Interviewer: The target is a DUF2288 domain-containing protein from an unclassified cyanobacterium, possibly just one domain of it.

Target sequence: MSDLKTQLQEQIAEIDWKDLIPHAQRDVIIVVHDNLDLIEVANAIALNDTKTIENLISEQLIQKPNTEQLSQWNSQPTTQFQTVIVQPFVLIKNCQ

Starting antibody Fv, numbered sequentially along each chain: VH: QVQLVQSGAEVKKPGSSVKVSCKASGGAFTRATFSWVRQAPGQGLEWMGGILPFSGTINYAQKFQGRVTITADESTSTAYMELSSLRSEDTAVYYCARTNIRHSRNRFLAIWGQGTMVTVSS VL: DIQMTQSPSTLSASVGDRVTITCRASQSISYYLAWYQQKPGKAPKLLIYKASNLQSGVPSRFSGSGSGTEFTLTISSLQPDDFATYYCQQGYSYILTFGGGTKVEIK

Computed backbone of the complex, before any changes:
């Protein structure tokens, strides 16, 4: 079995906000809470695990960028994020 | 393993254009920045420009602005560099190079193609 | 563009010598500096990234240090395989620039 998590891990990249702006304009950015494992969230989305996704949304552990975040990141476009793609979404998590 | 394989050597006349290809195998093509670096005989390394296919962002060194065009084709995992209005001073080896996708945002060229010799002579 | 000044342009050394090459940036580039090794007829090879991190497969006799505007590459005990040209490169800007190179020659 090709391990989906292994495939997702192979595409993790550190990307500047500047290069995420086109995807934010298409409303496909999902912000993942710092306490969560980016690959576990991406795997749940890729497998359409709706129960897990609904719980994460209800607990605000995944969400669209809010106005304050967008304003802050647009003012500092070199801010970096860990990213993974689950078409059509781009999941982002703060780099520390 | 990620590898970059470039198109073969070219002999060009002054005033013409050259387009060099750089085929990437392995890895996530759209996630890395692809740079073009040239080296004239006996000279140092000169960065020409680069592209991040993920965003479509392209940056050119000021010296080459207006003469160089860098593109990427995601369907073939191939980056291209085209240099127009060739002069004898453009005789050089042209390298493509890319970043590791797990490094920080700053542009360290971890993987290099074999180089393409472009000779400009009448 | 950020200018990178590398010195010396050429140095002669013997096997076993400690070799130090310096690189100065025209403005602060924090830690965003790489070192490359190039042998005649070959593509450059990344040695050091982010000023001091050794790239996988690079011998431990290579080390890098510095931040801001001043950086050094050190080879603790020069080996025959180390006679080559070395380049620094800043990655702070989206517009990358290389130093002029340092050719390390056998004495």
């Amino acid at each position: 079995m090709s391990d989906l998590k292994t495939q997702l891990q192979e595409q993790i990249a550190e990307i500047d906000w500047k290069d995420l702006i086109p995807h934010a304009q298409r409303d496909v950015i999902i912000v993942v809470h710092d306490n969560l494992d980016l690959i576990e969230v991406a795997n749940a989305i890729a497998l359409n695990d709706t129960k897990t996704i609904e719980n994460l949304i209800s607990e605000q552990l995944i969400q669209k960028p809010n106005t304050e975040q967008l304003s802050q990141w647009n003012s500092q476009p070199t801010t970096q994020f860990q990213t993974v793609i689950v078409q059509p979404f781009v999941l982002i998590k703060n780099c520390q | 393993q990620v590898q970059l394989v470039q198109s073969g050597a070219e002999v060009k006349k002054p005033g013409s254009s050259v387009k060099v290809s750089c085929k990437a195998s392995g890895g996530a093509f759209t996630r890395a920045t692809f740079s073009w670096v040239r080296q004239a005989p006996g000279q140092g390394l000169e960065w020409m420009g680069g592209i991040l296919p993920f965003s479509g962002t392209i940056n050119y060194a000021q010296k080459f602005q207006g003469r160089v065009t860098i593109t990427a084709d995601e369907s073939t995992s191939t980056a291209y560099m085209e240099l127009s209005s060739l002069r004898s001073e453009d005789t050089a080896v042209y390298y493509c190079a890319r970043t590791n996708i797990r490094h920080s945002r700053n542009r360290f060229l971890a993987i290099w193609g074999q180089g393409t010799m472009v000779t400009v002579s009448s | 563009d950020i200018q990178m000044t590398q010195s010396p342009s050429t140095l002669s050394a013997s096997v076993g010598d400690r070799v130090t090459i310096t690189c100065r940036a025209s403005q602060s580039i924090s830690y965003y500096l790489a070192w490359y090794q190039q042998k005649p007829g070959k593509a450059p090879k990344l040695l050091i990234y982010k000023a001091s991190n050794l790239q996988s497969g690079v011998p431990s006799r290579f080390s890098g240090s510095g931040s801001g505007t001043e950086f050094t590459l050190t080879i603790s005990s020069l080996q025959p395989d180390d006679f080559a040209t070395y380049y620094c490169q800043q990655g702070y800007s989206y517009i990358l620039t290389f130093g002029g190179g340092t050719k390390v020659e056998i004495k």

Designer: All complexes here are computer models, so structures and binding outcomes are predicted rather than measured.

Interviewer: What happens with H:Phe54Trp plus H:Arg102Lys in the heavy chain?

Designer: H:Phe54 sits against target Ile15, Leu20, His23, Ile85 and Val90, while H:Arg102 hydrogen-bonds to the target's Gln9 backbone. The mutant ranks worse. Its pose is uncertain, though tryptophan may crowd that largely hydrophobic patch.

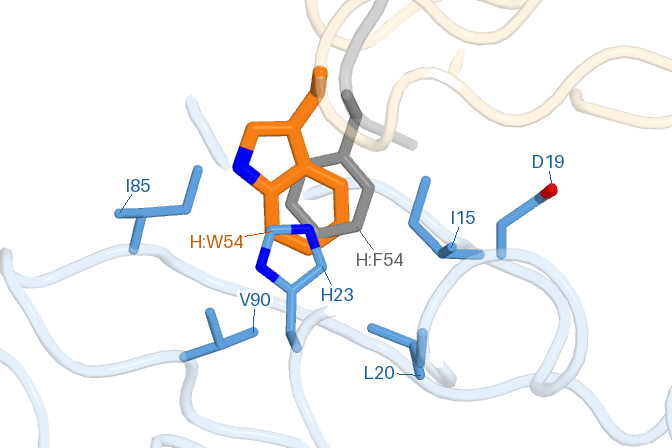
H:Phe54Trp near target Ile15, Leu20 and His23, with the old side chain gray, the new orange and target residues blue. The close-ups each come from a single predicted structure, whose polar contacts are dashed; the text counts only contacts that most of the models share.

Interviewer: And H:Arg31Tyr, H:Phe54Tyr and H:Ser104Asp together?

Designer: H:Arg31 hydrogen-bonds to target Gln11 and Thr83, H:Phe54 covers the hydrophobic patch, and H:Ser104 grazes target Glu14 and Gln80. Predicted binding is much weaker. No reliable pose emerges, and the substitutions cannot be judged separately.

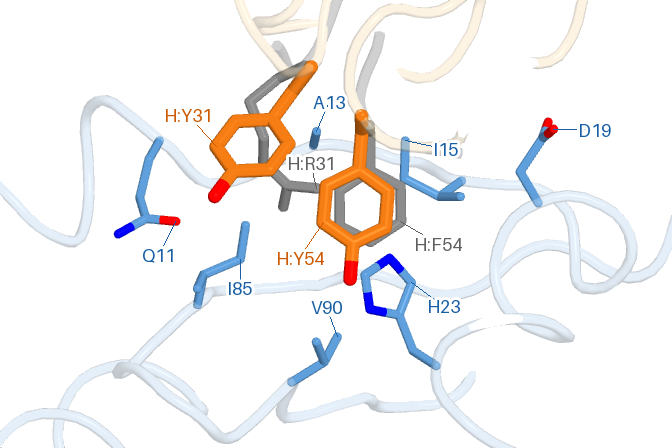
H:Phe54Tyr and H:Arg31Tyr, laid onto the earlier pose, near target Gln11, Ile15 and Ile85.

Interviewer: What about H:Ile101Gly?

Designer: This CDR-H3 isoleucine leans on target Gln11 and pairs backbones with target Glu14. The mutant underperforms in silico. Lost packing could be responsible, but the model cannot place it reliably.

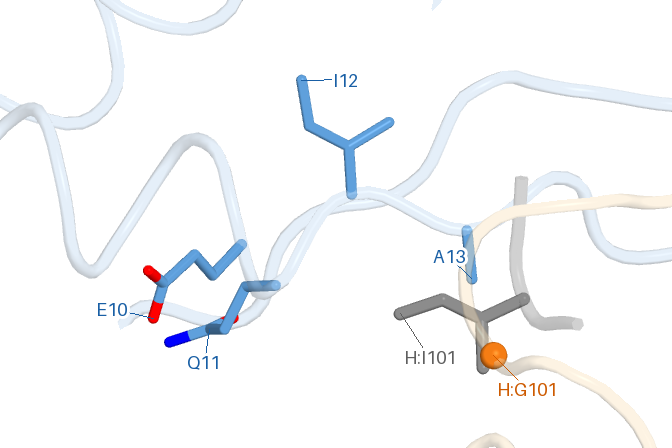
H:Ile101Gly near target Gln11 and Ala13.

Interviewer: How does H:Ser55Asp fare?

Designer: The serine touches and hydrogen-bonds to target Asp19. The substitution is predicted to destabilize the complex greatly. The pose is uncertain, but two neighboring carboxylates would plausibly repel.

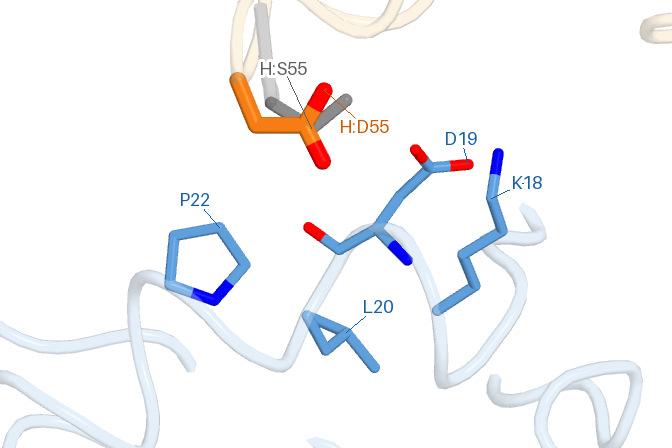
H:Ser55Asp, laid onto the earlier pose, near target Asp19.

Interviewer: Suppose H:Ile101Gly comes with H:His103Ser?

Designer: H:Ile101 contacts target Gln11 and Glu14, while H:His103 only brushes Glu14. This mutant ranks far better and becomes the working design. H:Arg102 and H:Ser104 now form backbone hydrogen bonds with target Glu14, and H:Ser104 rests on target Ile15. H:Arg102 releases target Gln9, and both H:Arg107 and light-chain L:Tyr94 lose their bonds to target Asp16. The smaller residues probably let the loop resettle along the target's strand. Glycine alone ranks worse, so the serine matters, though it is untested by itself.

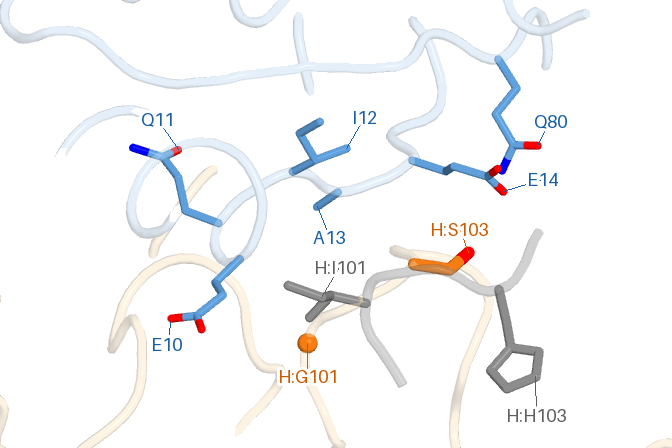
H:Ile101Gly and H:His103Ser near target Ala13, Glu14 and Gln80.

Interviewer: From there, what about H:Arg31Met, H:Ser103His and L:Ser52Asp?

Designer: H:Arg31 bonds to target Gln11 and Thr83, H:Ser103 skims target Glu14 and Gln80, and L:Ser52 has no lasting contact. The mutant is predicted to bind much more weakly. Methionine touches target Ala13, Thr83 and Ile85 without arginine's hydrogen bonds. Restoring histidine recreates the unfavorable pairing with H:Gly101, a plausible but unisolated cause.

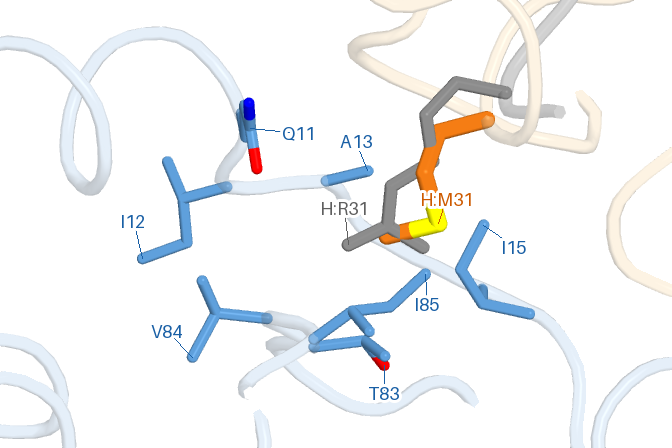
H:Arg31Met near target Gln11, Thr83 and Ile85.

Interviewer: And H:Thr30Ile with H:Leu52Val?

Designer: H:Thr30 just reaches target Ile85, and H:Leu52 lies against target Asp19. The pair is predicted to weaken binding. Isoleucine packs against Ile85, but valine appears too short to reach Asp19, whose hydrogen bond with H:Thr57 gives way to one with L:Tyr94.

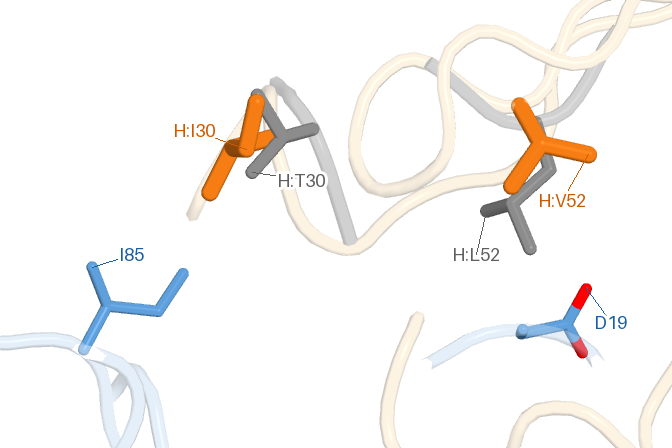
H:Thr30Ile and H:Leu52Val near target Ile85 and Asp19.

Interviewer: What do H:Phe54Leu and H:Ser104Phe do?

Designer: H:Phe54 occupies the hydrophobic patch, and H:Ser104 runs along target Glu14, Ile15 and Asp16. The mutant ranks far worse, with no dependable pose. Leucine may underfill the patch, or the new ring may obstruct backbone pairing.

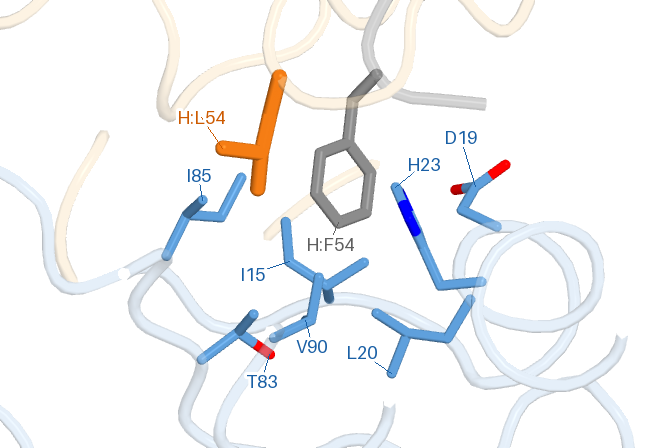
H:Phe54Leu near target Ile15, Leu20 and Val90.

Interviewer: How about H:Leu52Phe?

Designer: The leucine rests on target Asp19. Predicted binding is essentially unchanged, so the working design stays. The ring keeps that contact, and H:Phe54 gains packing on target Asp19 and Thr83. However, hydrogen bonds from H:Arg31 to Thr83 and H:Thr57 to Asp19 disappear, perhaps cancelling the gain.

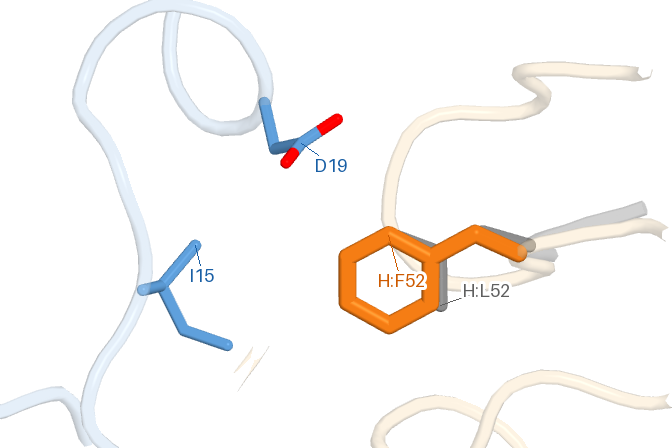
H:Leu52Phe near target Ile15 and Asp19.

Interviewer: And H:Phe54Trp by itself?

Designer: Besides covering the patch, the phenylalanine makes a backbone hydrogen bond with target His23. The mutant is predicted to bind far more weakly. Tryptophan touches the same residues, and CDR-H3 even gains contacts, so the contacts don't explain the drop. The larger ring may fit with strain.

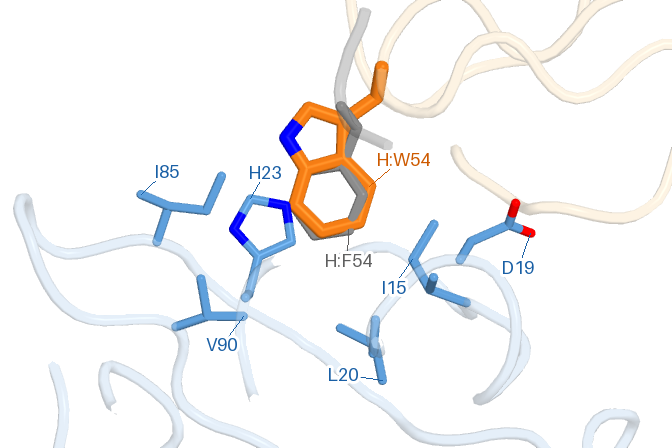
H:Phe54Trp near target Leu20, His23 and Ile85.

Interviewer: What of H:Arg31Lys with H:Gly101Met?

Designer: H:Arg31 bonds to target Gln11 and Thr83, while H:Gly101 hardly meets target Ala13. This combination underperforms badly in silico and has no trustworthy pose. Lysine may not reproduce arginine's bonds, or methionine may crowd the resettled loop.

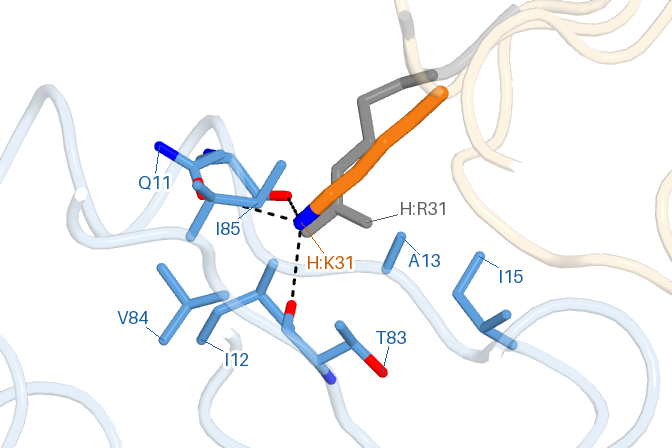
H:Arg31Lys near target Gln11 and Thr83.

Interviewer: And H:Arg31Met with H:Arg105Ser?

Designer: H:Arg31 holds those same partners. H:Arg105 forms a salt bridge with target Asp16, lies against target Gln80 and bonds to the target's Thr78 backbone. The pair is predicted to destabilize the complex greatly. Methionine packs on target Ala13, Ile15, Thr83 and Ile85, but serine only grazes target Glu14. Losing the salt bridge is a likely contributor.

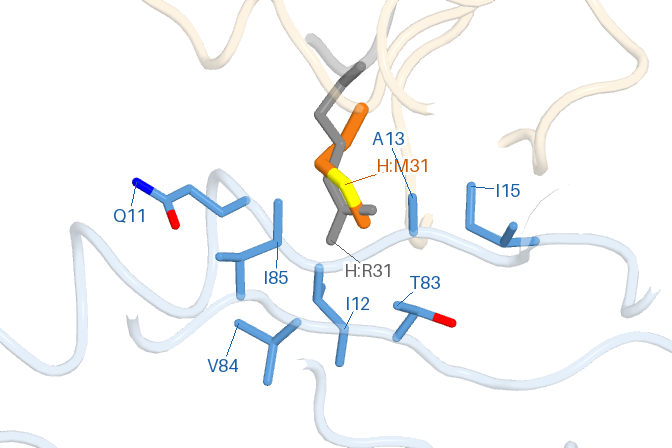
H:Arg31Met near target Ala13, Ile15 and Ile85.

Interviewer: What about H:Ala28Pro, H:Ser103Arg and H:Ser104Tyr?

Designer: H:Ala28 has no persistent contact here, H:Ser103 brushes target Glu14 and Gln80, and H:Ser104 follows the target's strand. The mutant ranks far worse. Its pose is unresolved, but bulky side chains may keep CDR-H3 from lying close.

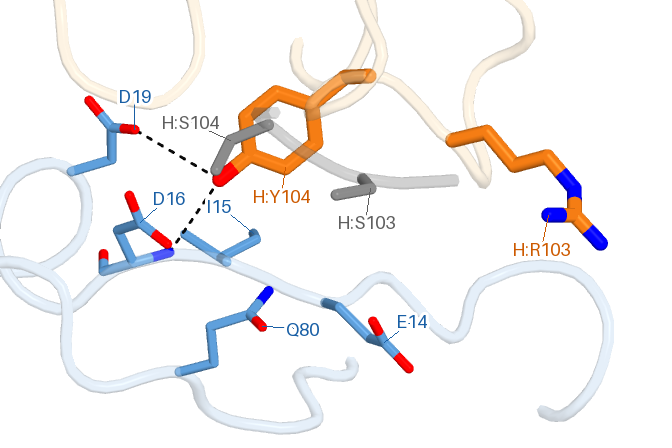
H:Ser104Tyr and H:Ser103Arg near target Glu14, Asp16 and Gln80.

Interviewer: How do H:Thr30Val and H:Phe54Leu fare?

Designer: H:Thr30 skims target Ile85, at the edge of the patch under H:Phe54. These substitutions are predicted to weaken binding sharply. Valine packs on Ile85, but leucine misses target Leu20 and Val90, suggesting an underfilled patch. H:Arg31 also loses its Ile85 packing and a bond to target Thr83.

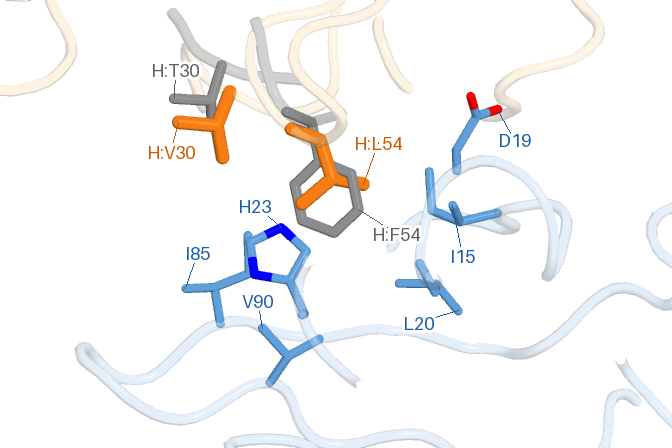
H:Thr30Val and H:Phe54Leu near target Leu20, Ile85 and Val90.

Interviewer: And H:Arg31Met, H:Thr33Ile and H:Arg102Lys?

Designer: H:Arg31 bonds to target Gln11 and Thr83, H:Thr33 makes no steady contact, and H:Arg102 pairs backbones with target Glu14. The mutant is predicted to bind more tightly and becomes the working design. Methionine spreads over target Ala13, Ile15, Thr83 and Ile85, while lysine keeps the pairing and adds a bond to the target's Glu10 backbone. H:Ile33 stays off the target, but H:Thr30 and H:Phe54 gain packing. Better hydrophobic coverage may help, though methionine also appears in much poorer mutants, and no single substitution can take the credit.

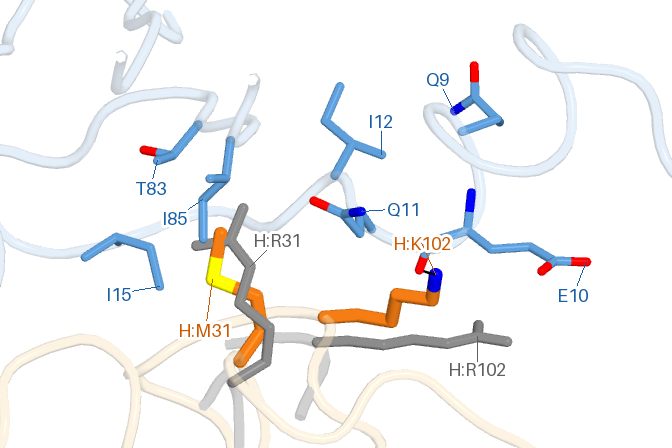
H:Arg31Met and H:Arg102Lys near target Glu10, Ile15 and Ile85.

Interviewer: What does H:Leu52Ile do to that design?

Designer: The leucine still sits against target Asp19. The mutant ranks worse. Isoleucine scarcely reaches that residue, and H:Thr57 loses its bond to it. As with valine, branching near the backbone seems a poor fit.

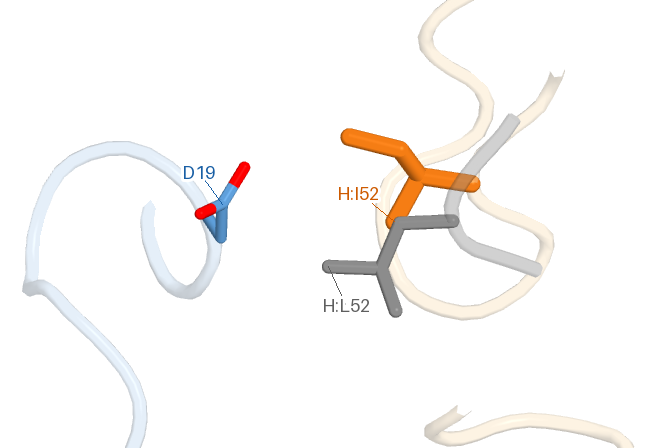
H:Leu52Ile near target Asp19.

Interviewer: And H:Leu52Ile with H:Gly101Glu?

Designer: H:Leu52 contacts target Asp19, and H:Gly101 lightly touches target Ile12 and Ala13. Predicted binding is much weaker. Isoleucine again makes only slight contact, glutamate finds no steady partner, and H:Met31 leaves target Ile15. The drop exceeds that of isoleucine alone, suggesting that glutamate's bulk or charge is unwelcome beside this acidic stretch.

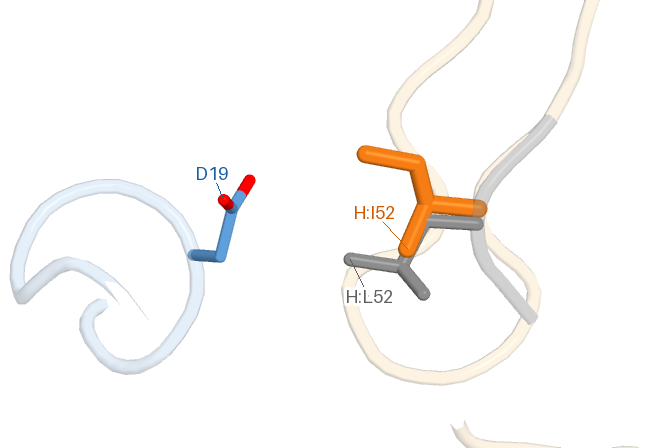
H:Leu52Ile near target Asp19.

Interviewer: What about H:Leu52Phe in this background?

Designer: It again replaces the leucine lying on target Asp19. The mutant outperforms the working design in silico and takes its place. The ring keeps the Asp19 contact, while H:Met31 loses target Ile15, so the contacts don't explain the gain. This substitution was neutral earlier, when it cost H:Arg31 hydrogen bonds that methionine does not have to lose.

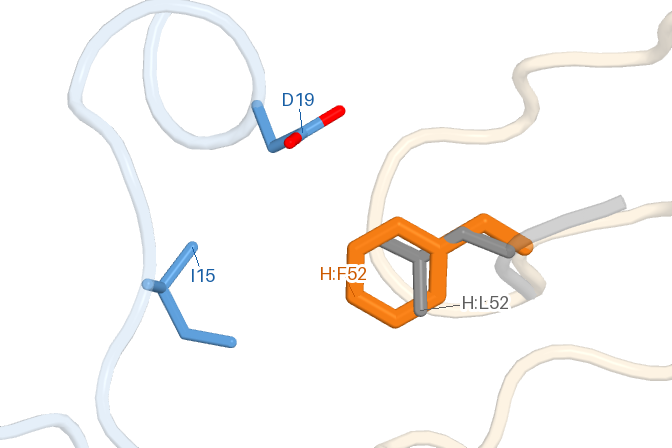
H:Leu52Phe near target Ile15 and Asp19.

Interviewer: Which design is best overall?

Designer: That last one, which ranks far better than the start and has a confidently modelled interface. It carries H:Arg31Met, H:Thr33Ile, H:Leu52Phe, H:Ile101Gly, H:Arg102Lys and H:His103Ser.

Final sequence: VH: QVQLVQSGAEVKKPGSSVKVSCKASGGAFTMAIFSWVRQAPGQGLEWMGGIFPFSGTINYAQKFQGRVTITADESTSTAYMELSSLRSEDTAVYYCARTNGKSSRNRFLAIWGQGTMVTVSS VL: DIQMTQSPSTLSASVGDRVTITCRASQSISYYLAWYQQKPGKAPKLLIYKASNLQSGVPSRFSGSGSGTEFTLTISSLQPDDFATYYCQQGYSYILTFGGGTKVEIK

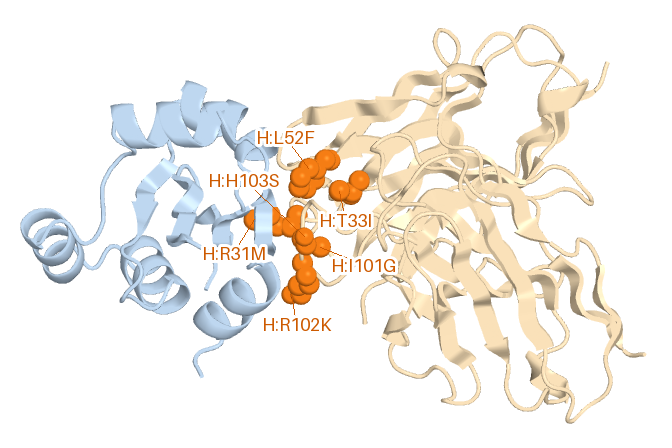
The final complex, with target pale blue, binder pale orange and side chains that differ from the start as orange spheres.

Interviewer: So what does this target want from a binder?

Designer: The predictions favor phenylalanine at H:54, covering target Ile15, Leu20, His23, Ile85 and Val90, with H:Met31 packing nearby when accompanied by H:Ile33 and H:Lys102. Target Asp19 suits a small hydrogen-bonding H:Ser55 and, in the final background, phenylalanine at H:52.

In CDR-H3, they favor small residues at H:101, H:103 and H:104, apparently letting the backbone pair with target Glu14. H:Lys102 reaches the target's Glu10 backbone, and H:Arg105 supplies a positive charge for target Asp16. The light chain contributes L:Tyr94 against target Lys18.

They disfavor acidic residues at H:55 and H:101, isoleucine or valine at H:52, and bulk at H:103 or H:104. Every mutant replacing H:Phe54 also ranks worse. Several of these preferences rest on combined substitutions, and both H:Ile101Gly and H:Leu52Phe show that a substitution's predicted value depends on its neighbors.